Side-chain swaps in an antibody against LYR motif-containing protein 2

A lone tryptophan stood out in the largely helical site on the target, LYR motif-containing protein 2 from Agaricomycetes. The binder was an antibody Fv, made of VH and VL. Every structure and outcome here came from computation, and none was measured at the bench.

Target sequence: MQELTLKHFILKQRVINLYRQAARACRTIPDRQTRRETLSWIRIEFERNRYIHDTAVIEDKLATGIRELRRSLPGMDFTSSSTRR

Starting design: VH: EVQLLESGGGLVQPGGSLRLSCAASGFTFSKYDMSWVRQAPGKGLEWVSSIESYDGSTYYADSVKGRFTISRDNSKNTLYLQMNSLRAEDTAVYYCARGSIFGVFETYELDVWGQGTTVTVSS VL: QAVLTQPASLSASPGASASLTCTLRSGLSVSGYMIYWYQQKPGSPPQYLLRYFNAYFKQQGSGVPSRFSGSKDASANAGILLISGLQSEDEADYYCMIGLDDRRVFGGGTKLTVL

Backbone model:
């Protein structure tokens, strides 16, 4: 049984917010089929990570995910998390 | 410089065993998925096995499942493939390959390859 | 039926373009897969070239020239590797790959000859 902490809660919120930002950015894709494919891909990949509980792993995956999404989706309205890195 | 170096190949009789090693350097080994890919003489590439960096989950091609065991030792930066009950069709060059760094997006590229080690299964 | 089918060989002239196809079997739709491409020269291990899902999710391998690019042909259910401005050093075997059920599946490979 893994212990849930305030850090886990904060990190889970950051993951949800990142997904929502990516989904919002996908709405700016003009081609309907490309938009559907991209959103479906993003949702599947976020769901793969749903049950990760190790906070160091979650932080590493968030940093990688932020970098990848910023590189991939031009519609990302993205500010770096200056409070965390 | 990122490097992968395989060893442990050789000539073995059918039913025999070999253990392959892959020494990694130039990157944080523990953060990367790792794979074995083989190529029979004059043939194409065949994925053999992978091991995930995060939780150590292992995956095998149907052709080797139950006979081969992939493992890693992060303290020694080394990937292993234990091959048991070897058959003639296992004859190939065996490549160690680095997978993706773990992240939100799981991708399957094999972006760094070793030079390979040759396994020959012959009576 | 093979999961991925590639033509055994293809010839093209220096300076021209080559379009290498990687066709998924019936029952799989190319629109749902990231297509990975590798180059292998005789006597050498494979080298990662690029991956392509669509215009937004794609990646060039480290040091891979921009004249290598990926795309898809939905009507043919195929991934495409385009090599423009062909050079003699592009003569090699080319493999496509997909991830399927936590496995990696390679195509049979295409030998590209640059005449």
């Amino acid at each position: 049984m893994q212990e849930l902490t305030l850090k886990h809660f904060i990190l889970k919120q950051r993951v949800i917010n990142l997904y929502r930002q990516a989904a919002r950015a996908c709405r700016t894709i003009p081609d309907r089929q490309t938009r559907r494919e991209t959103l479906s891909w993003i949702r599947i990949e976020f769901e793969r990570n749903r049950y990760i509980h190790d906070t160091a792993v979650i932080e590493d995956k968030l940093a990688t995910g932020i970098r990848e999404l910023r590189r991939s989706l031009p519609g990302m309205d993205f500010t770096s998390s200056s409070t965390r890195r | 410089e990122v490097q992968l170096l395989e060893s442990g190949g050789g000539l073995v009789q059918p039913g025999g065993s070999l253990r392959l090693s892959c020494a990694a350097s130039g990157f944080t080994f523990s953060k990367y998925d790792m794979s074995w890919v083989r190529q029979a003489p004059g043939k194409g590439l065949e994925w053999v096995s992978s091991i995930e960096s995060y939780d150590g989950s292992t995956y095998y091609a149907d052709s080797v499942k139950g006979r081969f065991t992939i493992s890693r030792d992060n303290s020694k930066n080394t990937l292993y493939l234990q091959m048991n009950s070897l058959r003639a069709e296992d004859t190939a060059v065996y490549y160690c390959a680095r997978g993706s760094i773990f992240g939100v997006f799981e991708t399957y590229e094999l972006d760094v390859w070793g030079q390979g080690t040759t396994v020959t299964v012959s009576s | 039926q093979a999961v991925l089918t590639q033509p055994a060989s293809l010839s093209a002239s220096p300076g021209a373009s080559a379009s290498l196809t990687c066709t998924l079997r019936s029952g799989l739709s190319v629109s749902g897969y990231m297509i990975y491409w590798y180059q292998q020269k005789p006597g050498s291990p494979p080298q990662y070239l690029l991956r392509y899902f669509n215009a937004y999710f794609k990646q060039q391998g480290s040091g891979v020239p921009s004249r290598f690019s990926g795309s898809k042909d939905a009507s043919a259910n195929a991934g495409i590797l385009l090599i423009s401005g062909l050079q003699s050093e592009d003569e090699a075997d080319y493999y496509c790959m997909i991830g399927l059920d936590d496995r990696r599946v390679f195509g049979g490979g295409t030998k590209l000859t640059v005449l």

Numbering ran sequentially along each chain. Binder residues are marked VH or VL, and unmarked residues belong to the target.

At the start, VH Phe105 in CDR-H3 lay against Trp41, Ile42, Glu45, Glu68 and Leu69, with VH Val104 beside it on Phe46. VL Met34, VL Phe53 and VL Phe57 also gathered around Trp41, while VL Arg51 formed a salt bridge with Glu68.

Round 1, VL F53I+Y56V, scored below the start. In CDR-L2, VL Phe53 had covered Glu37 and Trp41, and VL Tyr56 had touched Ile29, Thr34, Leu73 and Pro74. The variant could not be placed reliably. Smaller branched side chains may have been poor substitutes for one or both broad rings.

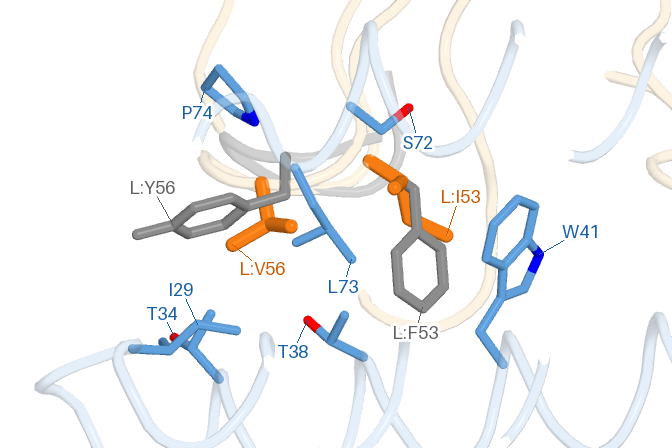
VL F53I+Y56V near Ile29, Trp41 and Pro74, with old side chains gray, new ones orange and target residues blue. In every panel, a dashed line is a polar contact in that particular model; the text counts only contacts that most of the models share.

In round 2, VL N54K+Y56Q was predicted to be harmful relative to the start. A long cation replaced VL Asn54, which had hydrogen-bonded to Thr38, and a flexible amide replaced the ring beside Ile29. No dependable pose emerged to show which change mattered.

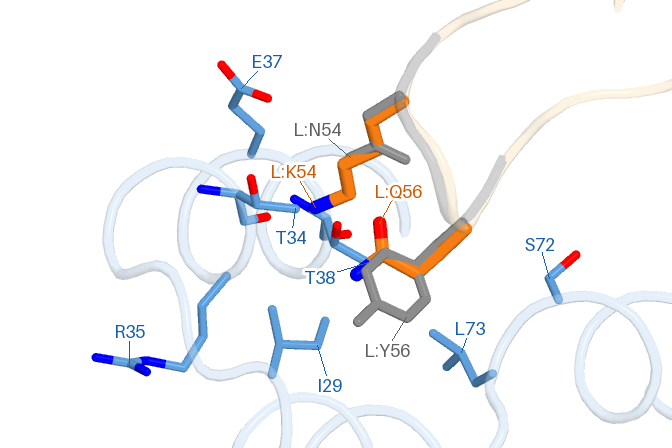
VL N54K+Y56Q laid onto the earlier pose, near Ile29, Thr34 and Thr38.

Round 3 combined VH G103D + VL F57Q and was predicted to destabilize the complex. The backbone of VH Gly103 had bonded to Lys61, and VL Phe57 had nestled among Thr38, Trp41, Ile42, Ser72 and Leu73. That largely nonpolar patch perhaps suited glutamine poorly, though the new arrangement was uncertain.

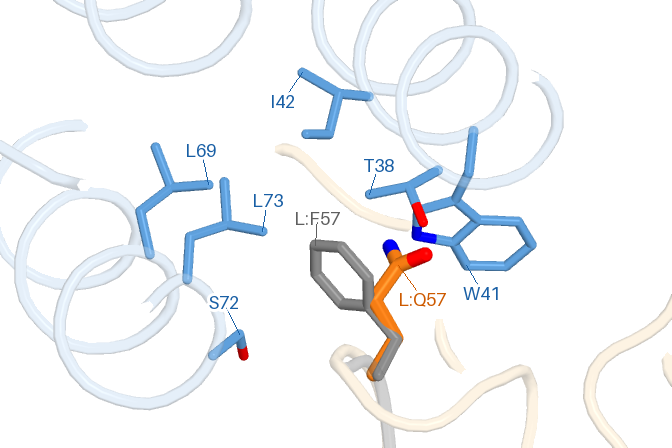
VL F57Q laid onto the earlier pose, near Trp41, Ile42 and Leu73.

VH Y54F+F105N + VL S31R, in round 4, also scored below the start. VH Tyr54 in CDR-H2 had rested on Ile52 and Val57, while VL Ser31 in CDR-L1 had only grazed Gln33 and Glu37. Trading the well-surrounded VH Phe105 ring for a small amide seemed the likeliest cost, but no trustworthy structure confirmed it.

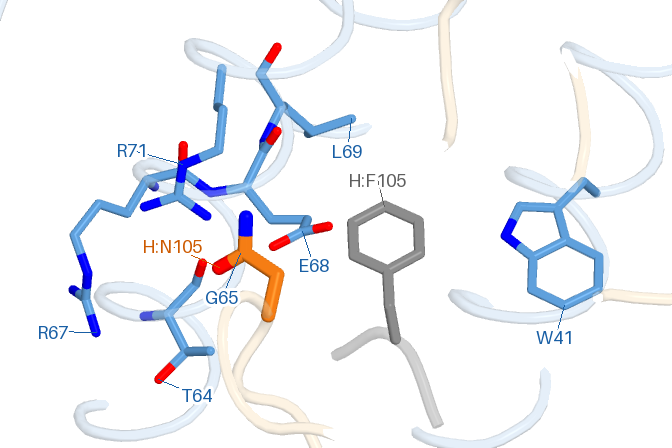
VH F105N laid onto the earlier pose, near Trp41, Glu68 and Leu69.

Round 5, VH E106Q + VL F53H, was predicted to be harmless, about level with the start. Glutamine gave up the salt bridge to Arg48 but still leaned on that residue and kept the backbone hydrogen bond to Glu45. Histidine held Trp41 and lost Glu37. The salt bridge thus appeared dispensable here, but neither swap was kept.

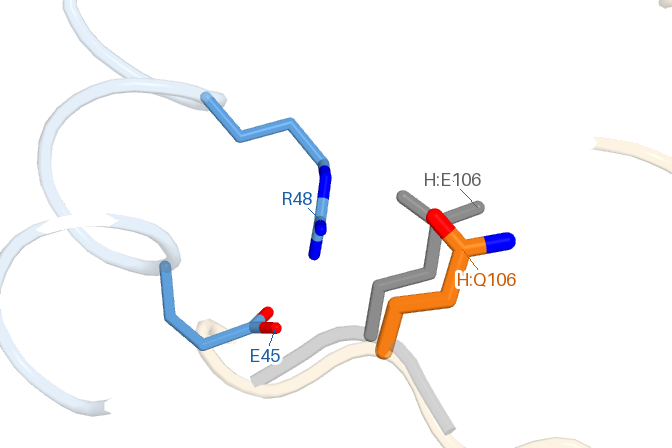
VH E106Q beside Glu45 and Arg48.

In round 6, VH G103A + VL F57D scored about the same as the start, which stayed in place. Alanine made no lasting contact, while aspartate met Ser40 and Ile44 and formed a salt bridge with Arg43. Because the antibody sat differently, this was no evidence that the original patch around Trp41 accepted a charge.

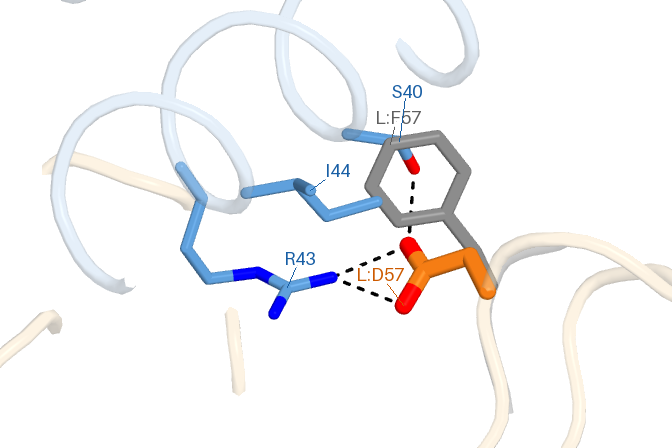
VL F57D near Ser40, Arg43 and Ile44, with the old binder laid onto the new pose.

Round 7, VH F102P+G103S, scored far above the start and became the best design so far. VH Phe102 had lain across Val57, Asp60 and Lys61, whereas proline made a backbone hydrogen bond to Thr64. Serine kept the backbone bond to Lys61 and also touched Thr64. Nearby, VH Phe105 gained Phe46 and Gly65, although VH Val104 lost Gly65 and VL Phe53 lost Glu37. Adding proline and removing glycine both restrict a backbone, so the pair may have steadied CDR-H3 against the helix.

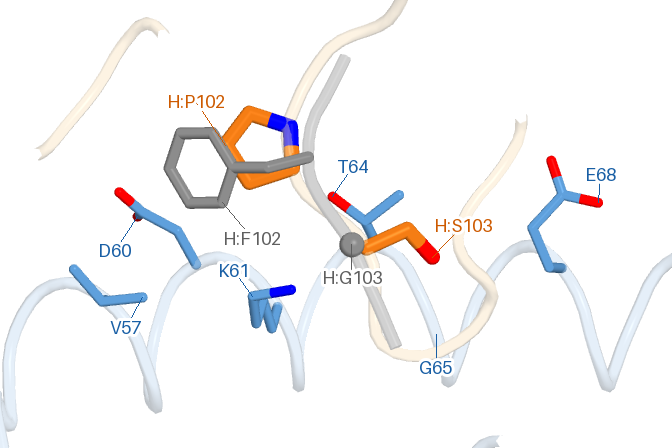
VH F102P+G103S near Val57, Lys61 and Thr64.

Built on that design, VH Y54W+V104S + VL F57W was predicted to diminish binding sharply in round 8. No clear pose was found. Serine removed the nonpolar bulk that had met Phe46 and Lys61, and the tryptophans may have been too large beside Val57 or Trp41.

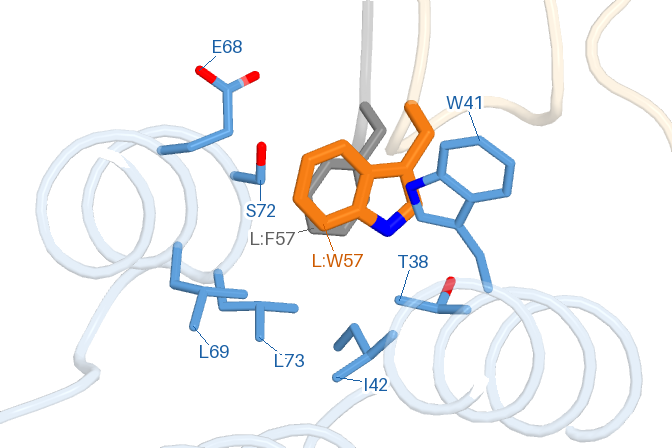
VL F57W among Thr38, Trp41, Ile42 and Leu73.

Round 9, VL Y56H+F57P, scored far below the best design so far. The two rings had together spanned the surface from Ile29 and Pro74 to Trp41. Proline removed one ring and may have bent CDR-L2, but the variant's placement was too doubtful to tell.

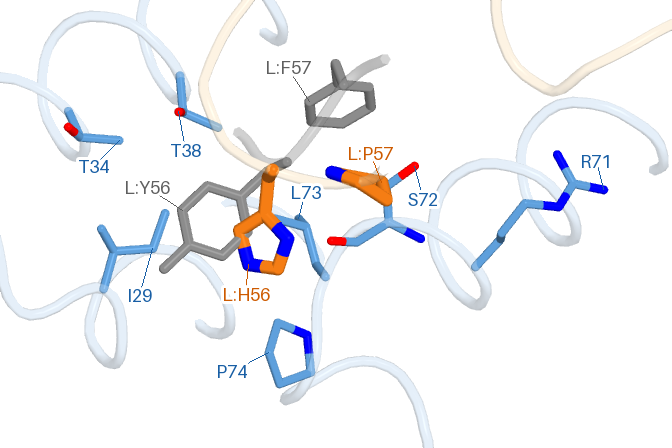
VL Y56H+F57P laid onto the earlier pose, near Ile29, Thr38 and Leu73.

VH P102Q+S103W, in round 10, was predicted to be very harmful. It replaced both compact residues whose backbones had bonded to Thr64 and Lys61, and left no credible pose. A loop running so close to the helix plausibly lacked room for the added bulk.

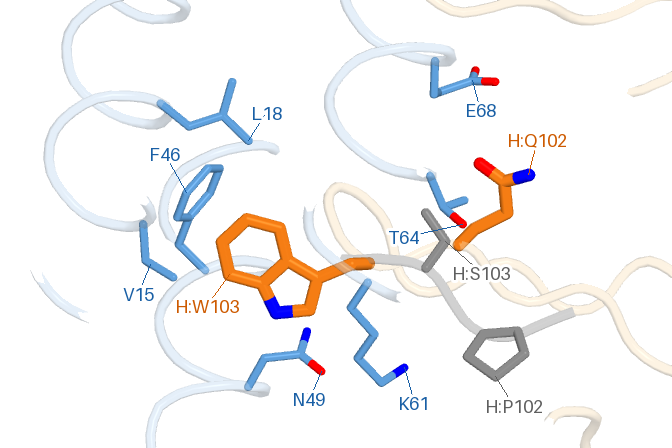
VH P102Q+S103W with Phe46, Lys61 and Thr64.

In round 11, VH E106Q + VL F53V was predicted to destabilize the complex severely. Its contacts could not be established. The same glutamine had been tolerated alongside histidine in round 5, which hinted that VL position 53 needed a ring against Trp41, although the parent designs also differed.

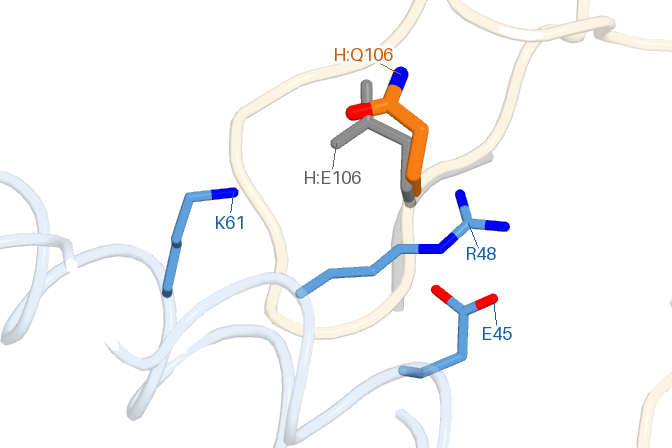
VH E106Q near Glu45, Arg48 and Lys61.

Round 12, VH E106D + VL Y56F, scored far below the best design so far. Phenylalanine preserved the tyrosine's packing and added a backbone bond to Ser72. Aspartate kept the Arg48 salt bridge and added one to Lys61, but brought its charge near Glu45. Repulsion may have contributed, yet the contacts did not explain so large a drop.

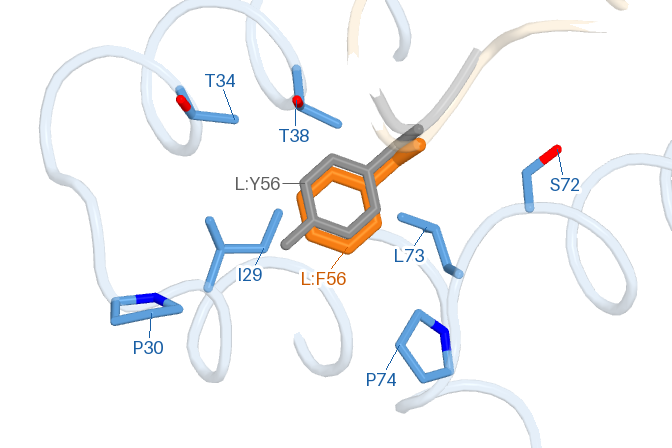
VL Y56F near Ile29, Ser72 and Pro74.

With VH P102D + VL Y56F, round 13 was predicted to diminish binding greatly. No reliable structure resulted. Replacing the rigid proline beside Thr64 with a charge may have unsettled the loop. However, the tyrosine hydroxyl was missing in both this round and round 12, so its loss could not be cleared of blame.

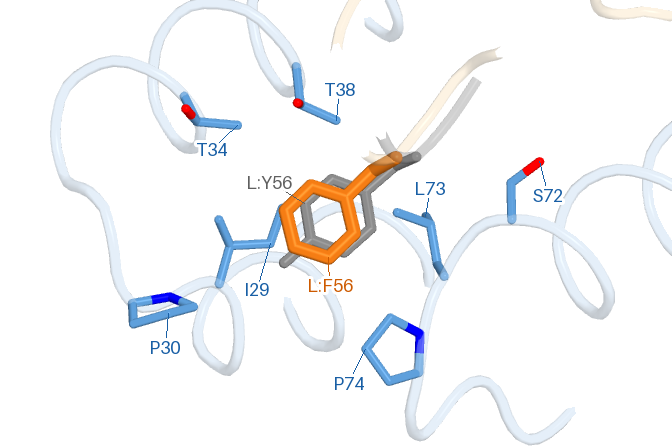
VL Y56F beside Ile29, Thr34 and Leu73.

Round 14, VH F105I+E106R, was predicted to boost binding over the round 7 design, and both swaps were carried forward. Isoleucine retained Trp41, Glu45, Phe46, Glu68 and Leu69 while releasing Ile42 and Gly65. Arginine kept the backbone bond to Glu45, though it put a like charge beside Arg48. VH Ser103 traded its bond to Lys61 for one to the Gly65 backbone, and VH Pro102 lost its bond to Thr64. These mixed changes offered no clear reason for the gain.

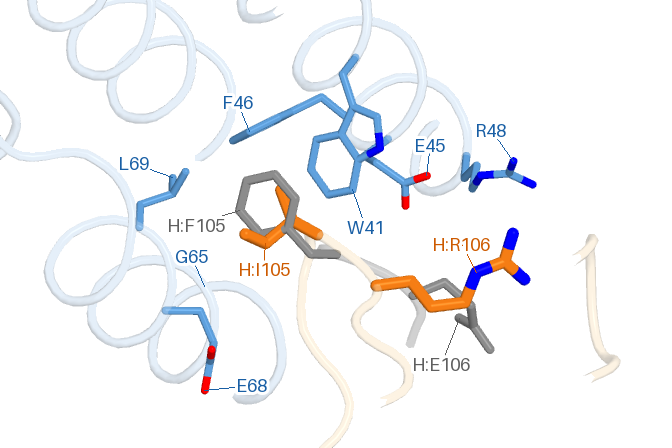
VH F105I+E106R near Trp41, Glu45, Phe46 and Arg48.

In round 15, VH Y54N + VL Y56N scored about level with that new best and was not kept. VH Asn54 still touched Val57. VL Asn56 exchanged packing against Ile29 and Pro30 for a hydrogen bond to the Ser72 backbone, which may have offset the missing ring.

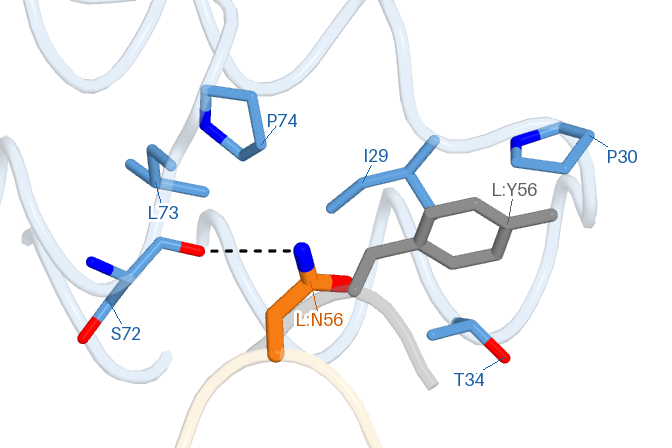
VL Y56N near Ile29, Pro30 and Ser72.

Round 16, VH P102H+R106E + VL N54Q, was predicted to be very harmful against the best design so far. Histidine hydrogen-bonded to Lys61, where proline had packed, and glutamine bonded to Glu37 instead of Thr38. Glutamate regained the Arg48 salt bridge but sat near the like charge of Glu45. The new polar contacts apparently did not compensate, though no single swap could be blamed.

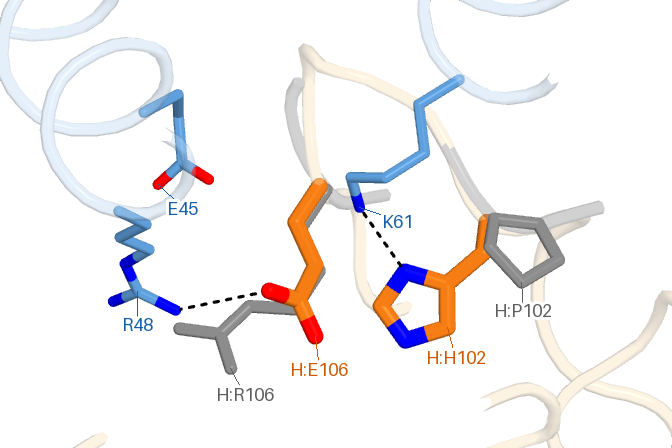
VH P102H+R106E near Glu45, Arg48 and Lys61.

VH V104I+I105L + VL G32K, in round 17, was predicted to stabilize the complex relative to the round 14 design and was kept. VH Ile104 held Phe46, Lys61 and the backbone bond to Asn49, and newly reached Leu62, though a backbone bond to Lys61 disappeared. VH Leu105 met the same residues as its predecessor, and VL Lys32, like the glycine, only brushed Trp41. VH Pro102 regained its bond to Thr64. Fuller nonpolar packing was a plausible cause, but was not tested alone.

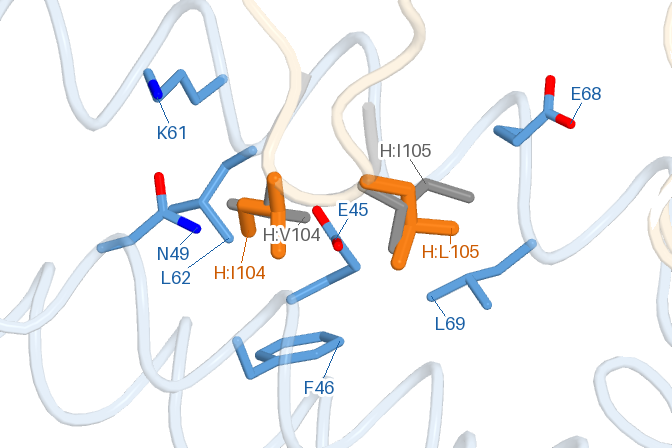
VH V104I+I105L near Phe46, Asn49, Leu62 and Leu69.

The round 17 design was the best overall. It carried VH F102P+G103S+V104I+F105L+E106R + VL G32K, scored far above the start and had a confidently predicted interface.

Final design: VH: EVQLLESGGGLVQPGGSLRLSCAASGFTFSKYDMSWVRQAPGKGLEWVSSIESYDGSTYYADSVKGRFTISRDNSKNTLYLQMNSLRAEDTAVYYCARGSIPSILRTYELDVWGQGTTVTVSS VL: QAVLTQPASLSASPGASASLTCTLRSGLSVSKYMIYWYQQKPGSPPQYLLRYFNAYFKQQGSGVPSRFSGSKDASANAGILLISGLQSEDEADYYCMIGLDDRRVFGGGTKLTVL

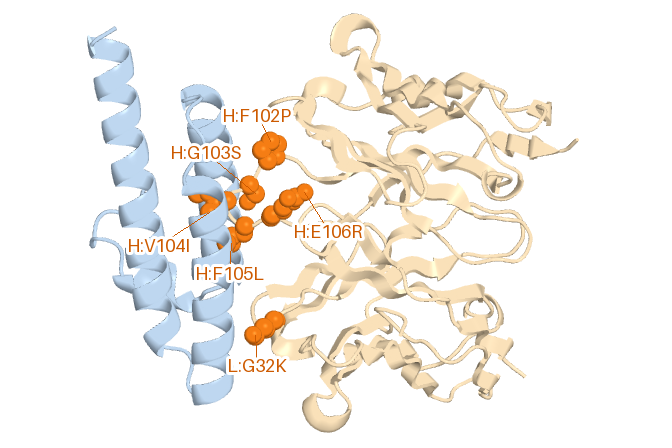
The whole final complex, with the target pale blue, the binder pale orange and side chains that differ from the start as orange spheres.

For this target, the predictions favored aliphatic side chains at VH 104 and 105, against Trp41, Phe46, Leu62 and Leu69, preceded by compact proline and serine at VH 102 and 103 along Lys61 and Thr64. At VH 106, the backbone bond to Glu45 persisted while the Arg48 salt bridge appeared optional. They also favored rings at VL 53 and 57 around Trp41, and asparagine at VL 54 for Thr38. Tyrosine was retained at VL 56, with asparagine the only replacement seen in a design that held level. Since swaps always came in groups, the warnings were tentative: avoid bulk or acidic groups at VH 102 and 103, small polar residues at VH 104 and 105, and stripping the CDR-L2 rings from Trp41.